# A minibinder against a PIN domain, side chain by side chain

An arginine stood out in the binding site of the target, a PIN domain-containing protein from Rhodobacterales. Set in a loop just before a proline and a phenylalanine, it offered a charged tip for hydrogen bonds and a long stem for packing. A nearby helical stretch mixed hydrophobic and acidic residues.

Target sequence: MKEPLMPYDETTQPEPPVYIVLDSNILIAEDLCGALQAVGPCRVLNVPHPDELIRVLDGEARISAAFLEMRYDQVVEAALDRALARRGARIVLTMGEDDEIKVAKQGWAMLVRPFTDDMVRGVLPPLVKGA

Starting minibinder, 86 residues: MDEARVEKLLERIGRWLLEQARESARNGGKPRPLDIDFEVELEDGEIYPLETRFVGDQPFTEALAELTFAWVKRLFARYLERKAQR

Folding the sequences together gives this model.
Amino acid sequence: MKEPLMPYDETTQPEPPVYIVLDSNILIAEDLCGALQAVGPCRVLNVPHPDELIRVLDGEARISAAFLEMRYDQVVEAALDRALARRGARIVLTMGEDDEIKVAKQGWAMLVRPFTDDMVRGVLPPLVKGA
Amino acid sequence: MDEARVEKLLERIGRWLLEQARESARNGGKPRPLDIDFEVELEDGEIYPLETRFVGDQPFTEALAELTFAWVKRLFARYLERKAQR
């Protein structure tokens, strides 16, 4: 197929990152969503219960980060670590501070409460650029 | 109306957080889990529990109480702002 002769109003911009927020507390979930949206354009998928997360993931090929109100062992027992890794997601736990060593060894992150917008930004993976 | 209820709740939470820090200081500053467990009833009878837990190995100081209160204020402010956009 030949390349078009006319320039599109295109930028070859990466698709916006997709984030998962799994938190049963609506105030905390909404705060995380707002903090993520303040970073830049994104899609935030708010999932209130772990039972729904597998179904939500079926609709997504790539996830940039997942914020999970779960302990380390709960994530592994539910096989969410593998499901999220297959989608390229950085896992960020928002609870289970006593799992910090395990979390760090896996290359995951923790978001210790109380957290700020700067702390949320600091745990995100770098944006992928076309360079 | 919801703003007035939230403001009154925030005053209670702020005083409660400061008292927790003062109690911690009186008890030698030992770390312990601290549960924040408040409810707000909004218009139309919706109830939104603010339930969160600090599981910390650090004392609950007045400085940490101030940070926690600022965080709680932002939680409610952001929630109300986002709800109003719907």

All structures and changes in binding described here were predicted by computation, and none was measured.

At the start, the binder's second strand made backbone hydrogen bonds to target N25 and reached target R113 and P114. Its second helix laid W71, L75, F76 and Y79 across target I26, L27 and I28, while its arginines met target E30, D31 and D117. Each candidate carried one swap in the current lead, meaning the best design up to that point.

## The second strand

The first candidate carried F54→I, replacing a phenylalanine that rested against target R113 and P114. With this swap included, the binder was predicted to outbind the starting design, and it became the current lead.

I54 kept both partners. Nearby, binder T52 gained contact with target I28 and binder V55 with target E97 and V112, although binder R82 lost its hydrogen bond to target Q37. Isoleucine is smaller and well suited to strands, so it may have let this segment settle closer.

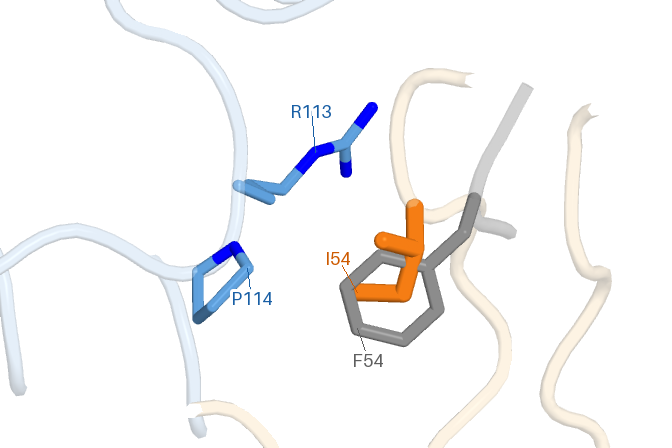
F54→I beside target R113 and P114, with the old side chain in gray, the new one in orange and target residues in blue. Throughout, dashed lines are the polar contacts of just the one model drawn; the text goes by what most predictions agree on, which may be fewer bonds.

Next, T52→W replaced a threonine that touched target I28 and hydrogen-bonded to R113. The variant's predicted engagement with the target faded.

Tryptophan leaned on target R113 without the hydrogen bond, and binder L50 and I54 lost their packing. A bond gained between binder W71 and the backbone of target F115 did not compensate. The large ring probably crowded the strand away.

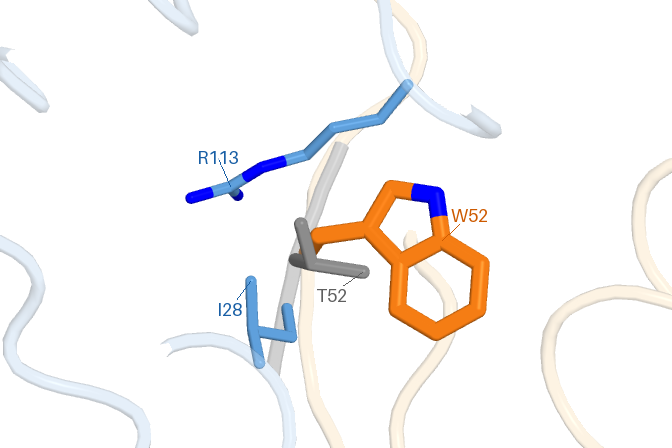
T52→W with target I28 and R113.

L50→T put a small polar residue in place of a leucine lying against target L27. Once it was introduced, the modelled interaction persisted essentially unaltered, and the swap was not kept.

T50 only grazed target N25, but binder F38 now reached target L27, perhaps covering for the missing leucine.

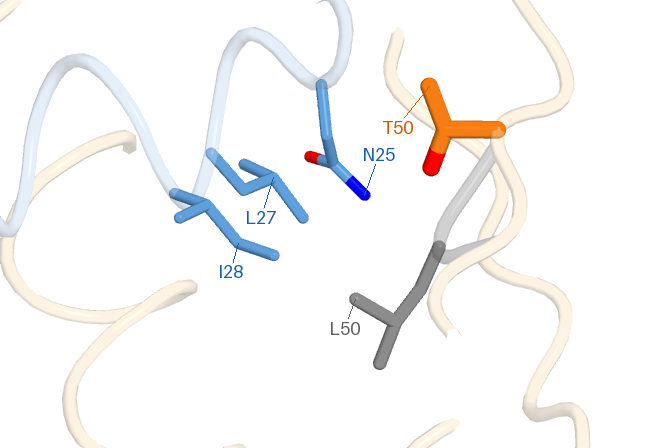
L50→T with target N25, L27 and I28.

## Around the target's loop

In the second helix, L67→V shortened a leucine that only brushed target P114. Carrying it, the binder was predicted to bind like the current lead, which stayed in place.

Valine brushed the same proline and no other contact changed, suggesting that little had depended on the leucine's length.

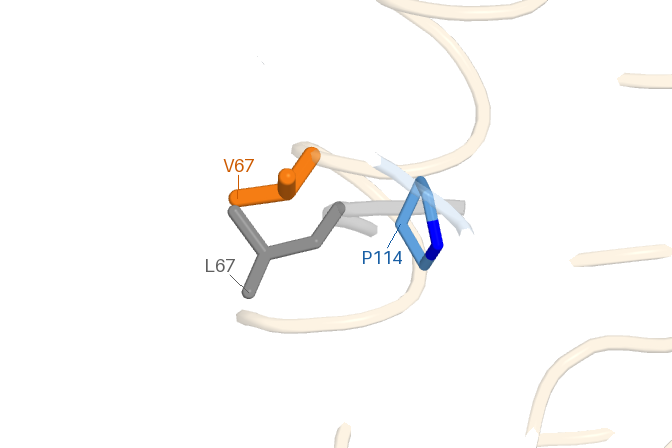
L67→V near target P114.

D57→H changed a binder loop aspartate that sat close to the like charge of target E100. The swap rendered the binder neither more nor less potent in the prediction and was set aside.

Histidine lay against target E100 and hydrogen-bonded to it and to the backbone of E97, while binder V55 lost target V112. Relieving repulsion might have been expected to help, but polar contacts at an interface's edge compete with water and often yield little.

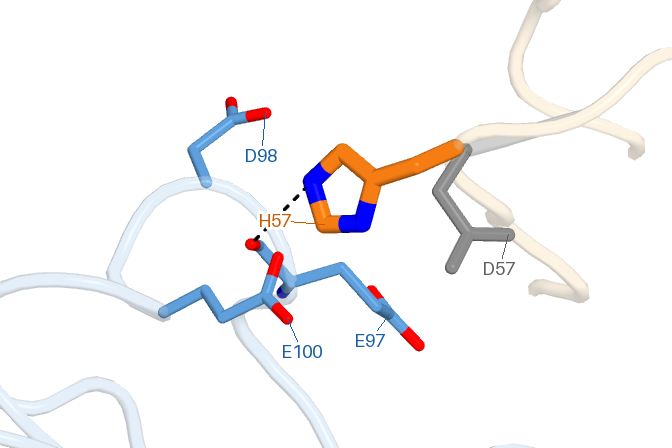
D57→H with target E97, D98 and E100.

In the same binder loop, V55→T altered a valine that touched target E97 and V112. Versus the current lead, this variant was computed to be about as good a binder, so valine stayed.

Threonine has nearly the same branched shape and kept both contacts. Exchanging a methyl for a hydroxyl apparently mattered little.

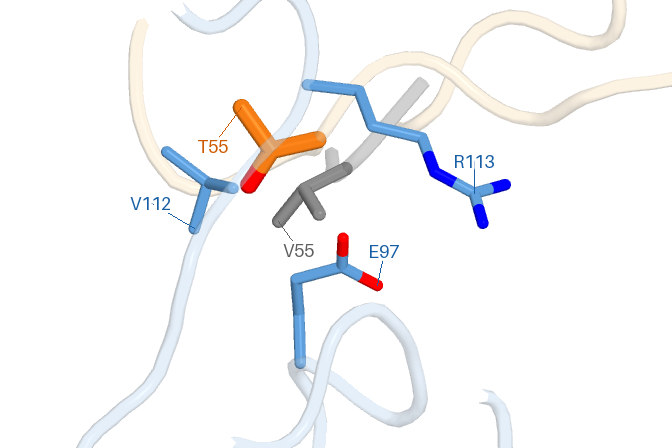
V55→T with target E97, V112 and R113.

L67→Y placed a large aromatic where the helix leucine had skimmed target P114. With it included, the binder was expected to track the current lead closely, and it was not carried forward.

Tyrosine packed against target P114 and T116 and hydrogen-bonded to the P114 backbone. Binder W71 and R82 also gained hydrogen bonds, but binder L50, T52 and L64 lost packing. The gains and losses plausibly cancelled.

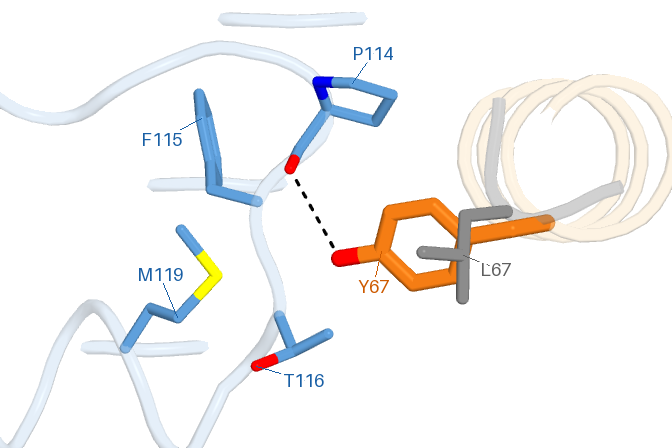
L67→Y with target P114, F115, T116 and M119.

One residue along, T68→M lengthened a threonine that also made only glancing contact with target P114. This variant's engagement with the target diminished in the model.

Methionine did settle against P114, but binder I54 lost that same proline, and binder L50 and T52 lost target L27 and I28. The longer side chain may have won its contact by displacing the strand.

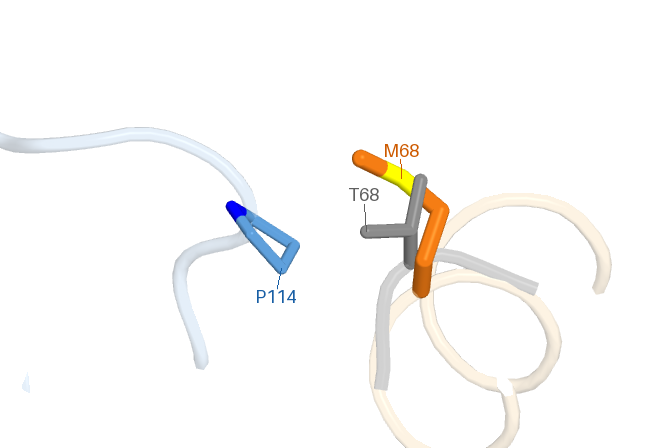
T68→M beside target P114.

## The helix's charged face and the binder's loop

R78→F replaced a helix arginine that formed a salt bridge with target D31, hydrogen-bonded to its backbone, and lay against D31 and G34. Once it was introduced, the predicted interaction weakened sharply.

The complex could not be modelled reliably, so the new contacts were unknown. A reasonable inference was that a nonpolar ring could replace neither the charge nor the hydrogen bonding of arginine beside an acidic surface.

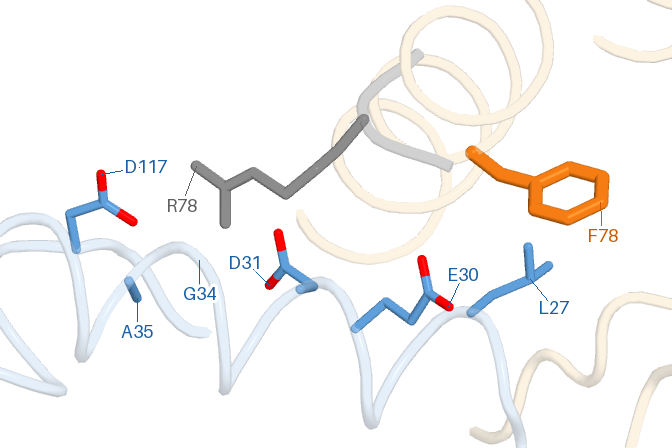
R78→F laid onto the earlier design's pose, with target E30, D31, G34 and D117 among the residues drawn.

V55→P put proline just after the second strand, where valine touched target E97 and V112. Carrying it, the binder was predicted to bind far better than the current lead. It took over that role, now holding both I54 and P55.

Proline kept target V112 and touched G96 in place of E97. So modest a shift hardly explained so large a gain. Because its ring restricts the backbone, proline may have held the loop in a shape ready to bind.

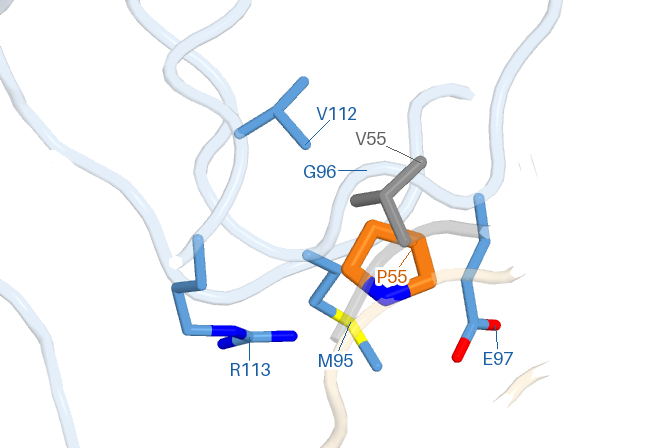
V55→P with target M95, G96, E97, V112 and R113.

P55→I then exchanged that proline, seated against target G96 and V112, for a branched hydrophobic residue. The swap rendered the binder far less potent in the prediction, and proline stayed.

Isoleucine touched target E97 and V112, as valine and threonine had. Binder R53 lost its backbone hydrogen bond to target R113, though binder Y48 gained target I26. Taken together, the variants at position 55 suggested that backbone shape counted for more than hydrophobic bulk.

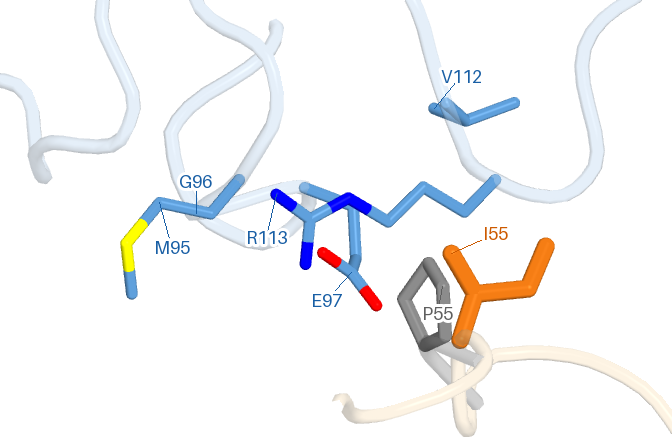
P55→I with target M95, G96, E97, V112 and R113.

R78→P removed the helix arginine, which in this lead paired with target D31 and D117, bonded to the D31 backbone and touched G34. Versus the current lead, the variant was predicted to be the weaker binder.

Proline made no lasting contact with the target, and binder Y79 lost target E30, while binder L50 gained target I28. Proline can distort a helix, but both replacements of R78 gave up its charge and hydrogen bonding, which was the likely common cause.

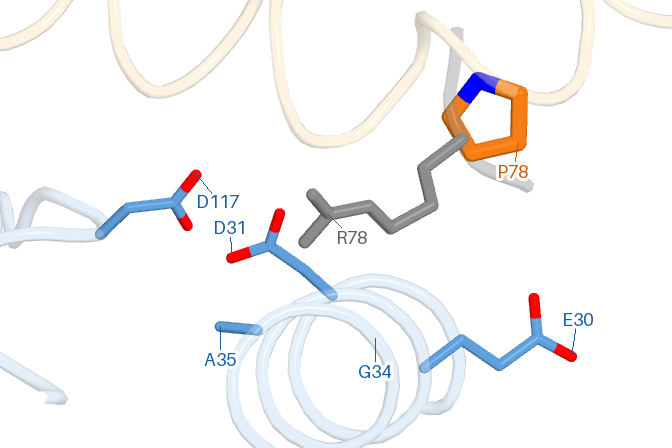
R78→P with target E30, D31, G34, A35 and D117.

## Polar contacts on the strand and helix

T52→Q offered a longer polar side chain where threonine touched target I28 and hydrogen-bonded to R113. With this swap included, the binder was expected to underperform the current lead.

Glutamine kept I28 but lost the hydrogen bond, and binder L50 slipped off target L27. Tryptophan had suffered both of those losses too, so the position seemed to need a short side chain with a well-placed hydroxyl.

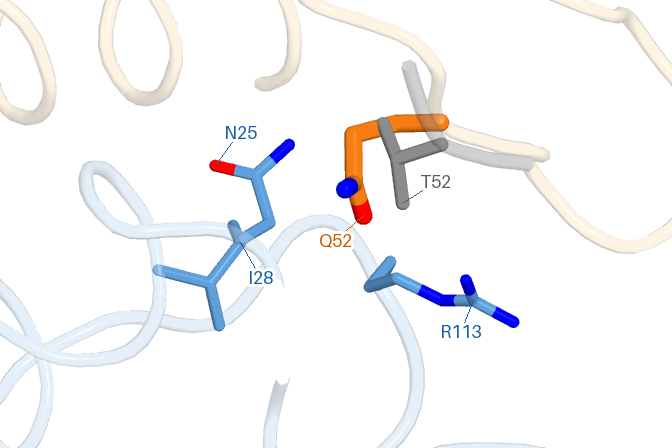
T52→Q with target N25, I28 and R113.

Beside it, R53→Y replaced an arginine that made a salt bridge with target E97 and a backbone hydrogen bond to R113. The variant's predicted engagement remained steady, and arginine was retained.

Tyrosine packed against both target residues and hydrogen-bonded to each, apparently a fair exchange for the salt bridge.

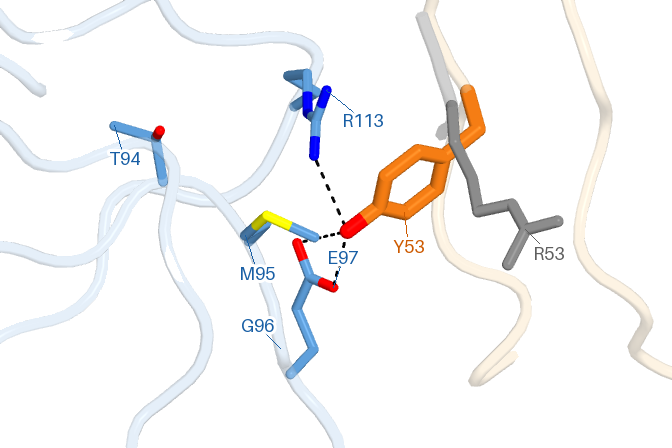
R53→Y with target T94, M95, G96, E97 and R113.

On the helix, R74→Q neutralized an arginine that formed salt bridges with target D31 and D117 and bonded to the backbone of F115. Once it was introduced, the modelled interaction strengthened, and this candidate became the current lead.

Glutamine hydrogen-bonded to both aspartates, and the contacts alone did not explain the gain. Binder R78 already paired with those acids, so a neutral neighbor may have satisfied them with less crowding of positive charge.

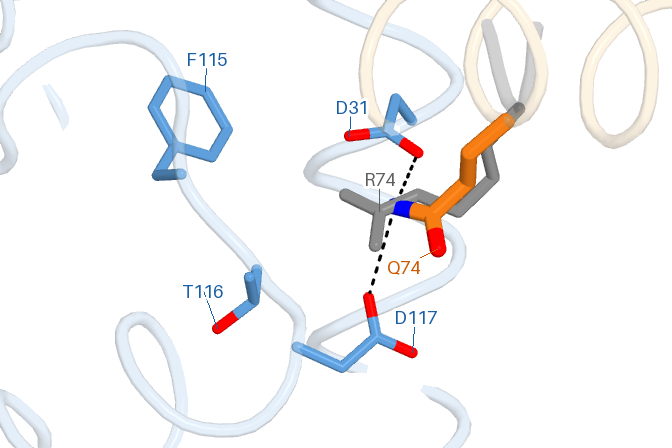
R74→Q with target D31, F115, T116 and D117.

R53→W changed the strand arginine, whose contact in this lead was a backbone hydrogen bond to target R113. Carrying it, the binder was computed to bind like the current lead, and the swap was not adopted.

Tryptophan rested on target M95 and R113, and binder W71 gained a bond to the backbone of target F115. As with tyrosine, the added packing brought no clear benefit, suggesting a tolerant position.

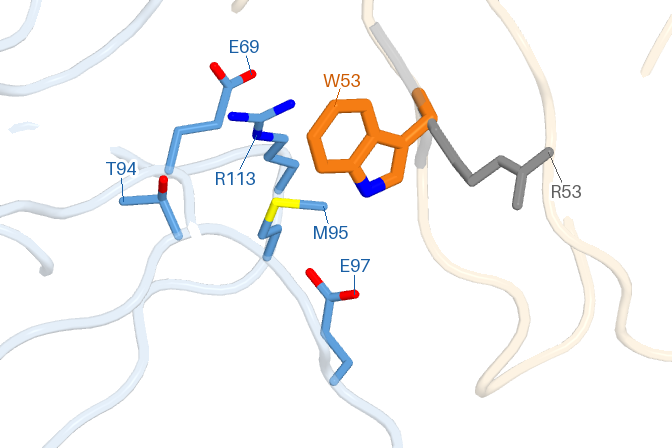
R53→W with target E69, T94, M95, E97 and R113.

## The whole interface

The best design overall combined F54→I, V55→P and R74→Q. It was predicted to bind far better than the start, and its interface was modelled with confidence.

Final sequence: MDEARVEKLLERIGRWLLEQARESARNGGKPRPLDIDFEVELEDGEIYPLETRIPGDQPFTEALAELTFAWVKQLFARYLERKAQR

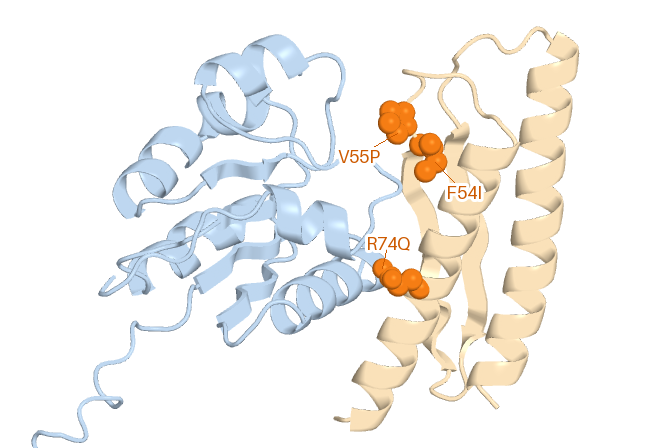
The final complex, with the target in pale blue, the binder in pale orange and side chains that differ from the start as orange spheres.

The predictions favored a strand lying close to target R113 and P114, with a small hydrogen-bonding threonine at binder position 52, isoleucine over phenylalanine at 54, and proline at 55 to begin the loop. Against target D31 and D117, they favored arginine at binder position 78, accompanied by a neutral glutamine at 74. Binder W71, L75, F76 and Y79 covered the hydrophobic patch around target L27 and I28, though no swap tested them.

Binder positions 50, 53, 57 and 67 tolerated the swaps tried without a predicted gain. The predictions argued against larger side chains at 52, methionine at 68, a branched residue in place of P55, and the loss of R78. Throughout, a side chain's new contacts had to be weighed against what its neighbors gave up.